The target was a DUF2171 domain-containing protein from Alphaproteobacteria, possibly a single domain of it: MTASIHQIPLRDDPITRVCKEMEIITTDGRCAGHVSRCTSNQIFTIESGPPIPKEWIRRVDREVYISKRWYELVH

The starting binder was a nanobody of 121 residues: QVQLVESGGGLVQPGGSLRLSCAASGFTFSEERMNWVRQPPGKGLEWVSGISSTGAYTTYADSVEGRFTIIRDNDKKMVYLQMTSLKTEDTAVYYCARYVRSGFFYEFKHEGQGTQVTVSS

Computed backbone of the complex, before any changes:
Amino acid sequence: MTASIHQIPLRDDPITRVCKEMEIITTDGRCAGHVSRCTSNQIFTIESGPPIPKEWIRRVDREVYISKRWYELVH
Amino acid sequence: QVQLVESGGGLVQPGGSLRLSCAASGFTFSEERMNWVRQPPGKGLEWVSGISSTGAYTTYADSVEGRFTIIRDNDKKMVYLQMTSLKTEDTAVYYCARYVRSGFFYEFKHEGQGTQVTVSS
Repeated sequence: MTASIHQIPLRDDPITRVCKEMEIITTDGRCAGHVSRCTSNQIFTIESGPPIPKEWIRRVDREVYISKRWYELVH
Repeated sequence: QVQLVESGGGLVQPGGSLRLSCAASGFTFSEERMNWVRQPPGKGLEWVSGISSTGAYTTYADSVEGRFTIIRDNDKKMVYLQMTSLKTEDTAVYYCARYVRSGFFYEFKHEGQGTQVTVSS
């Protein structure tokens, strides 16, 4: 008798695709900096601004797209 | 001195097409990401599209994706915006823009007068 454990697969974690020097692009097309390094939950920028939480990442292609507008970053 | 000179705007009917041009000088054009931004009547600046320094990567605002194409020619120091399926909502002054650093972040900087696009039936 086997008990089947039906787990929801872990969501793909887009921070694992974040690479050094990628531009970080806001929803309004501005640049929030360039990737310096990542932890499991944050992106640090070459510009040394506030770390970007992984929860803000909407997509990672050749750039990192975040869910914030530029105004939200500077205020 | 940095110069960005936009051209190619005009009056078109909905569904029409235009190609905008931006001639750049006074900076190392091939090393910079370039953007098109626009200012609709009575509104603030709105990002339209961006292109990586080599031209290999392009991005678009949701409102124009599938209709507009950004292209650059690094030898001629030109960036273009090919616009198709134009809508009245695309009416704006269009500028090409660079990023400039402002503290920890970057802002758009446009240097030219822009080029007017008017989409009206």

Residues are numbered sequentially along each chain, not by an antibody scheme. The site centred on the target's Asp28–Cys31 loop and the strand that follows, flanked by the Glu47–Gly49 loop and a surface including Ile25, Glu63 and Tyr65. The binder's third complementarity-determining region (CDR3) supplied most of the contacts, from Tyr99 to Phe108, assisted by Arg33, Trp47, Tyr57 and Thr59.

None of these binders was made or tested; all structures and binding effects were computed. Each variant was compared with the template, meaning the best design up to that point.

## Variant 1

Against the template, R101P with F104Y and F108S was predicted to bind far worse. Binder Arg101 had hydrogen-bonded to the backbone of target Glu47, while Phe104 lay against the target's Ser48 and Gly49, and Phe108 against its Gly29 and Arg30. The variant had no reliable bound pose. Proline cannot donate that hydrogen bond and serine offers little packing surface, but no single substitution could be blamed.

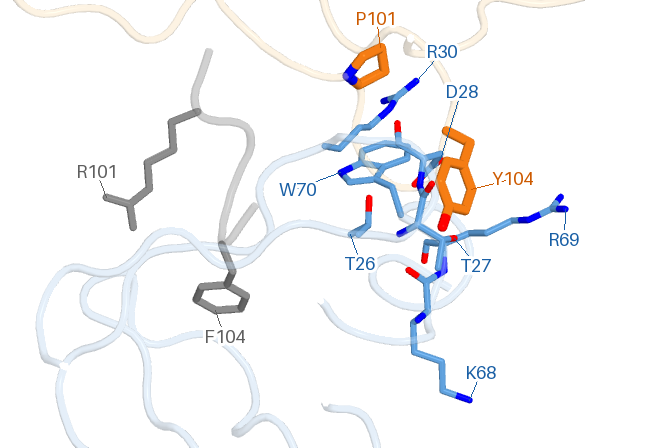
F104Y and R101P laid onto the template's pose, with old side chains gray, new ones orange, and target residues including Asp28, Arg30 and Trp70 blue. In every panel, a dashed line is a polar contact in that particular model; some don't hold up in repeat predictions, and the text doesn't count them.

## Variant 2

With F104Y, F105Y and F108S, predicted binding suffered greatly. Binder Phe105 had rested on a nonpolar patch formed by target Ala32, Pro50, Leu73 and Val74. A hydroxyl may suit that patch poorly, but the ring at 108 was also lost, and no dependable complex emerged to separate these effects.

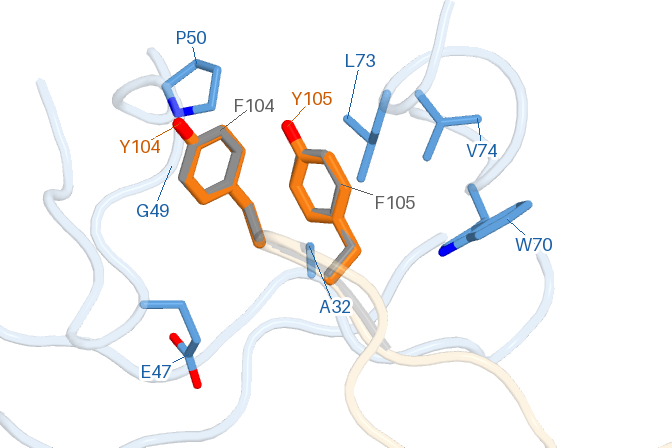
F105Y and F104Y near target Ala32, Gly49, Pro50, Leu73 and Val74.

## Variant 3

T59S, F104Y and Y106I gave what was expected to be a much worse binder. Binder Tyr106 had paired backbones with target Cys31, packed along Gly33 and His34, and hydrogen-bonded to Glu47. Isoleucine lacks both ring and hydroxyl, and serine removes a methyl group where binder Thr59 met target Tyr65. Either loss could have mattered, although the new contacts remained uncertain.

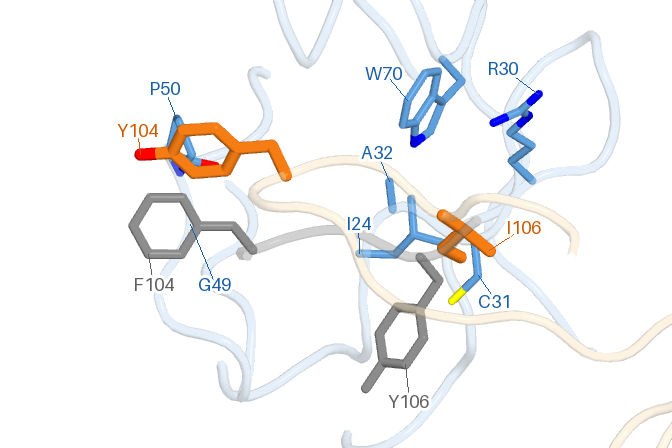
Y106I and F104Y on the template's pose, with target Cys31, Ala32, Gly49 and Pro50.

## Variant 4

When the binder underwent F108Y alone, its complex was predicted to form far less readily. The substitution added only a hydroxyl to the ring lying on target Gly29 and Arg30, yet no convincing pose remained. This suggested little room for extra length or polarity at the ring's tip.

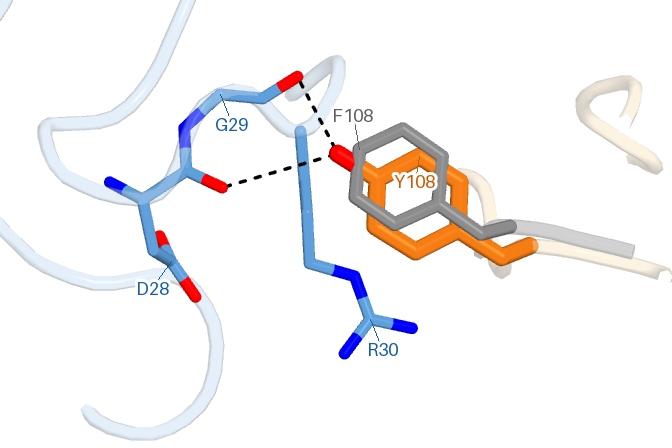
F108Y beside target Asp28, Gly29 and Arg30.

## Variant 5

Once the binder acquired R101P, F104Y and F108L, the modelled complex was far less stable, and its geometry was unclear. Leucine kept position 108 hydrophobic but offered no flat face to target Gly29 and Arg30. Proline may also have distorted CDR3.

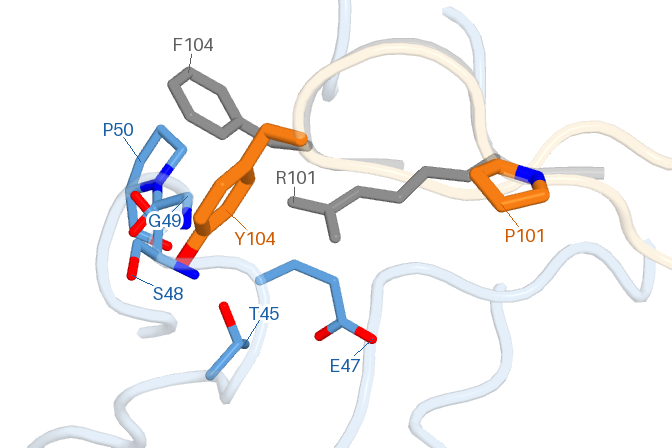
F104Y and R101P on the template's pose, near target Glu47, Ser48 and Gly49.

## Variant 6

Relative to the template, R33K was predicted to bind worse. Binder Arg33, in CDR1, had packed on target Ile25 and formed a salt bridge with Glu63. Lysine retained the charge but yielded no trustworthy pose, suggesting that arginine's reach or its flat guanidinium group mattered.

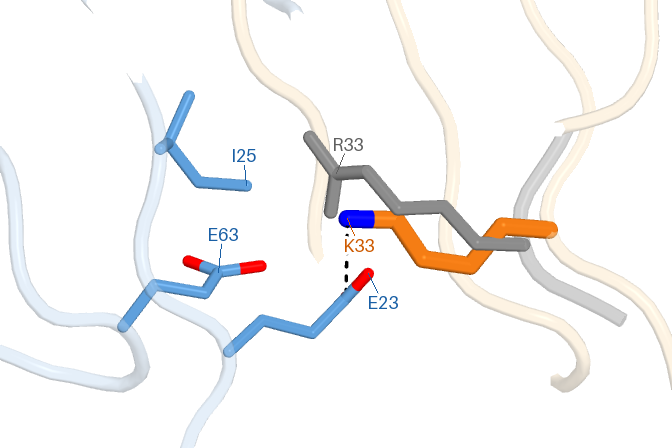
R33K with target Glu23, Ile25 and Glu63.

## Variant 7

In the case of Y99T, computed binding fell sharply. Binder Tyr99 had hydrogen-bonded to the backbone of target Gly29 while leaning on Arg30 and Cys31. Threonine was probably too short to do both, though the variant could not be placed with confidence.

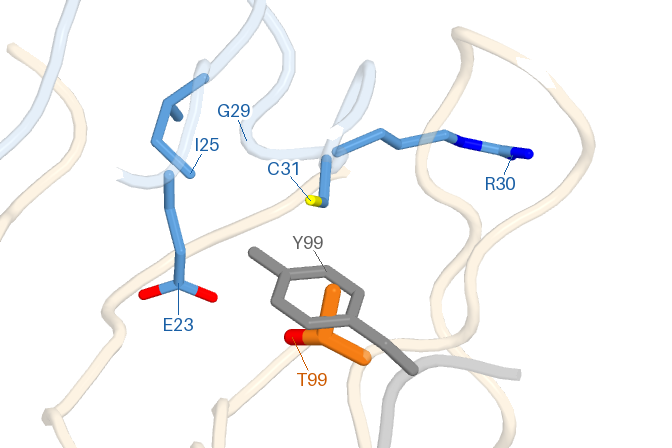
Y99T on the template's pose, facing target Gly29, Arg30 and Cys31.

## Variant 8

E32K, A56S and F105G gave what was expected to be a much better binder. Position 32 made no steady contact before or after, and Ser56 only brushed target Asp61. Gly105 gave up phenylalanine's nonpolar patch and merely grazed target Cys31, Ala32 and Trp70. Elsewhere, binder Tyr106 gained a backbone hydrogen bond to target Arg30, while binder Arg33 lost its salt bridge.

Glycine's flexibility may have let the neighbouring Tyr106 settle against the target, but none of the three substitutions was tested alone. All were carried into the new template.

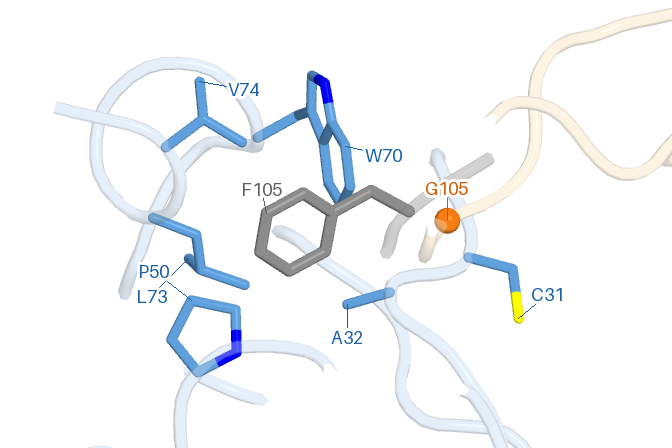
F105G amid target Cys31, Ala32, Pro50, Trp70, Leu73 and Val74.

## Variant 9

After R33Q, the complex was predicted to form much less readily. In the new template, binder Arg33 packed on target Ile25 and hydrogen-bonded to Tyr65. The shorter, neutral glutamine gave no settled pose, so arginine appeared valuable even without its salt bridge.

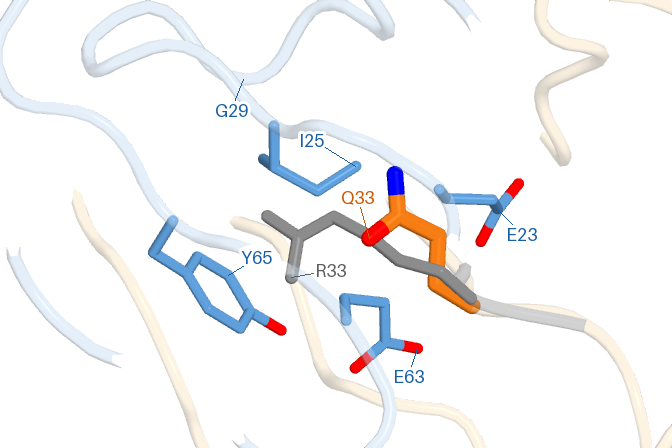
R33Q on the template's pose, with target Ile25, Glu63 and Tyr65.

## Variant 10

With S56A, R101H and Y106F, the computed complex was much less stable and had no dependable arrangement. Binder Arg101 and Tyr106 had both contacted target Glu47. Histidine's weaker charge and phenylalanine's missing hydroxyl could each suit that acid less well, and alanine also removed the hydroxyl near target Asp61.

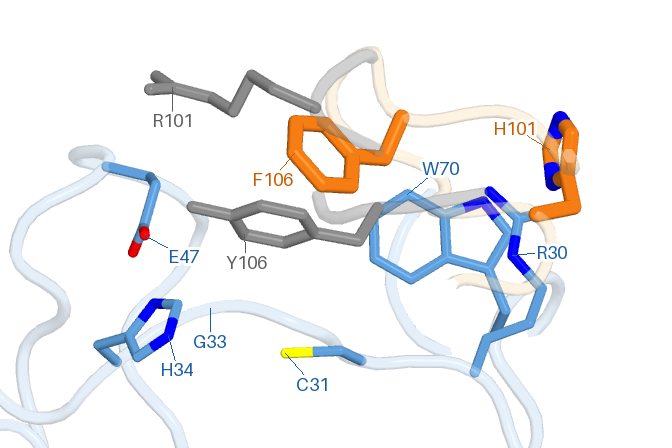
Y106F and R101H on the template's pose, near target Cys31, His34 and Glu47.

## Variant 11

Compared with the template, T58A was predicted to bind better. Neither residue at this position, at the end of CDR2, made steady contact with the target, but binder Ser53 gained a backbone hydrogen bond to target Glu63. The benefit was presumably indirect, perhaps through a shift of CDR2. Ala58 joined the template.

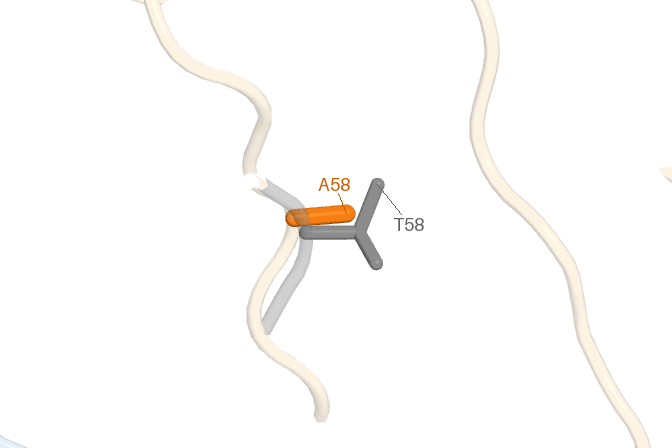
T58A, with no target residue close enough to draw.

## Variant 12

As for S102R, predicted binding was essentially unaffected. Although it lay within CDR3, position 102 engaged the target steadily as neither serine nor arginine, which may explain the tolerance. The template kept serine.

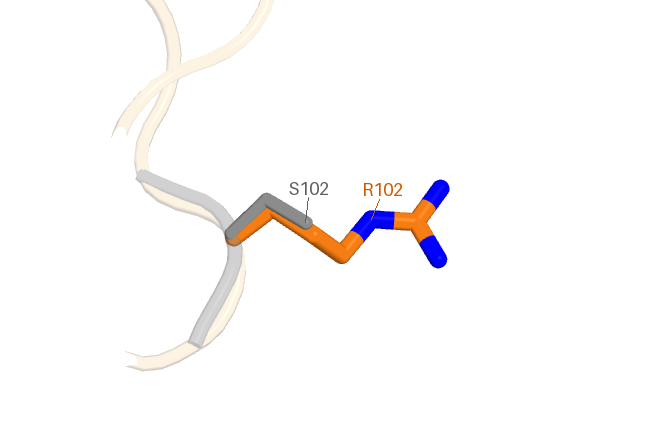
S102R, with no target residue near enough to show.

## Variant 13

Y99L, E107Q and F108S made a far poorer binder by prediction, with no clear pose. Binder Glu107 had only grazed target Arg30, whereas Tyr99 and Phe108 both packed against it, and Tyr99 by now also reached target Glu23 and Ile25. Losing the two rings was the likelier cause.

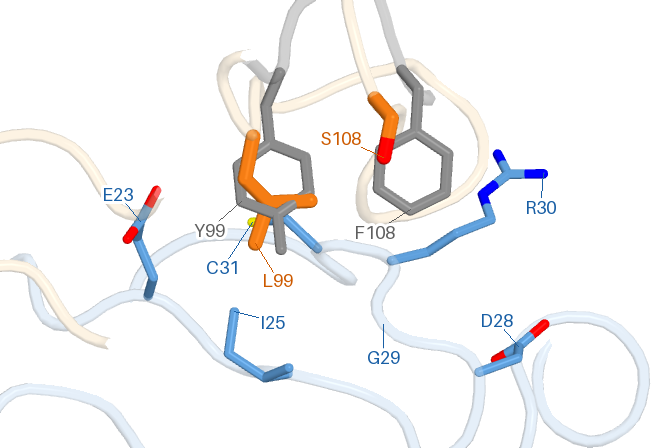
Y99L and F108S on the template's pose, with target Ile25, Gly29, Arg30 and Cys31.

## Variant 14

When the binder underwent Y99N, the complex was expected to form far less readily. Asparagine preserved the hydrogen bond to target Gly29 and the contact with Cys31, but lost Glu23, Ile25 and Arg30. In addition, binder Phe104 left target Gly49, and binder Tyr106 lost both its backbone pairing with target Cys31 and its packing on Gly33. The hydrogen bond alone therefore seemed insufficient, and the ring probably helped brace the rest of CDR3.

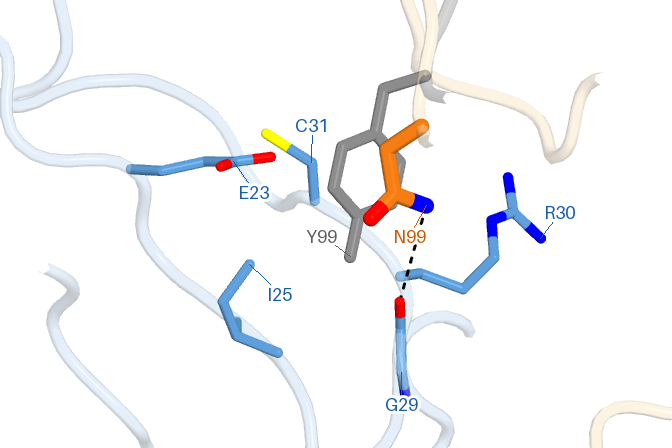
Y99N beside target Glu23, Ile25, Gly29, Arg30 and Cys31.

## Variant 15

Once the binder acquired S56T, Y57M and R101Y, predicted stability of the complex dropped steeply. Binder Ser56 had hydrogen-bonded to target Asp61, Tyr57 had lain on the target's Arg59 and Tyr65, and Arg101 had met its Glu47. Added branching, a lost ring or a lost charge might each have hurt, but the pose was too uncertain to tell.

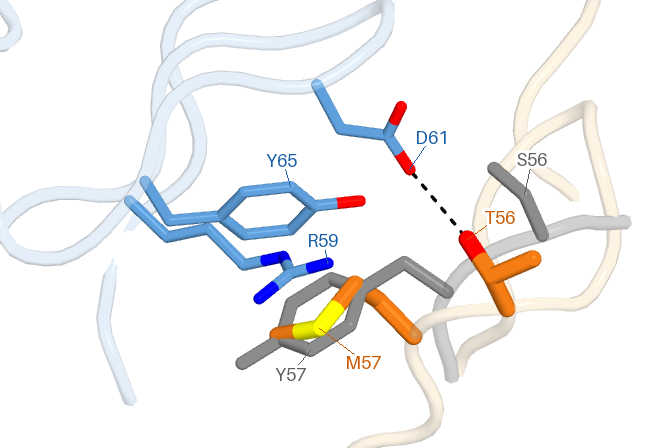
Y57M and S56T near target Arg59, Asp61 and Tyr65.

## Variant 16

Against the template, T54S with E107G and F108L was computed to bind far worse, leaving no reliable pose. Binder Thr54 had packed on target Arg62, and Phe108 on target Gly29 and Arg30. Smaller side chains may have loosened both contacts, and glycine at 107 may have made CDR3 too mobile.

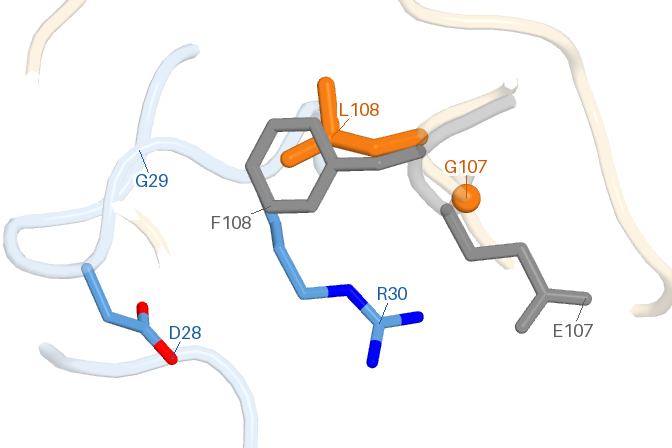
F108L and E107G on the template's pose, with target Asp28, Gly29 and Arg30.

## Variant 17

With R33T, S53R and F104W, predicted binding suffered severely. Threonine probably could not match arginine's reach to target Ile25 and Tyr65. The other substitutions added bulk where binder Ser53 had met target Glu63 and binder Phe104 had met target Ser48 and Gly49. Without a credible pose, crowding remained a conjecture.

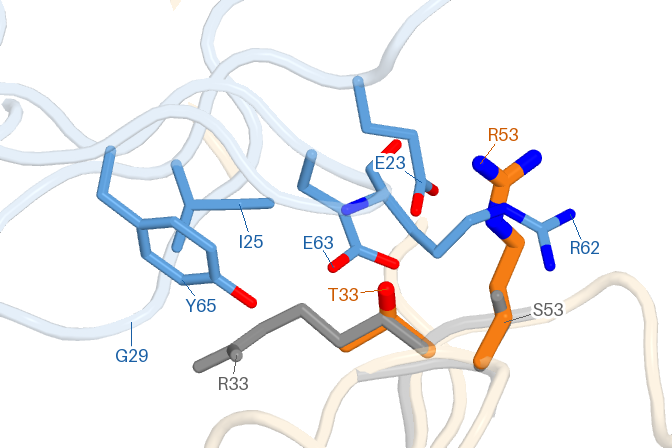
R33T and S53R on the template's pose, near target Ile25, Arg62, Glu63 and Tyr65.

## The resulting design

The best design carried E32K, A56S, T58A and F105G: QVQLVESGGGLVQPGGSLRLSCAASGFTFSEKRMNWVRQPPGKGLEWVSGISSTGSYATYADSVEGRFTIIRDNDKKMVYLQMTSLKTEDTAVYYCARYVRSGFGYEFKHEGQGTQVTVSS

It was predicted to bind far better than the start, and its interface was modelled with moderate confidence.

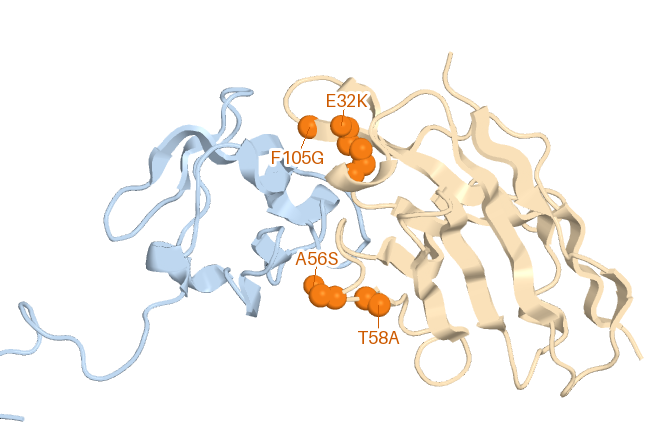
The final complex, with the target pale blue, the binder pale orange, and side chains that differ from the start as orange spheres.

The predictions favored a binder that set aromatic rings and backbone hydrogen bonds along the target's Gly29–His34 segment. Single substitutions supported tyrosine at binder position 99, phenylalanine at 108 and, beside target Ile25 and Tyr65, arginine at 33. Binder Tyr106 made extensive contacts, and Arg101, Phe104, Ser56 and Tyr57 held the flanks, although these were altered only in combination.

Small residues were favored at 58 and, in the company of Lys32 and Ser56, at 105, while position 102 tolerated arginine. The predictions argued against shortening the side chains at 33 or 99, even when a charge or hydrogen bond survived, and against adding a hydroxyl at 108.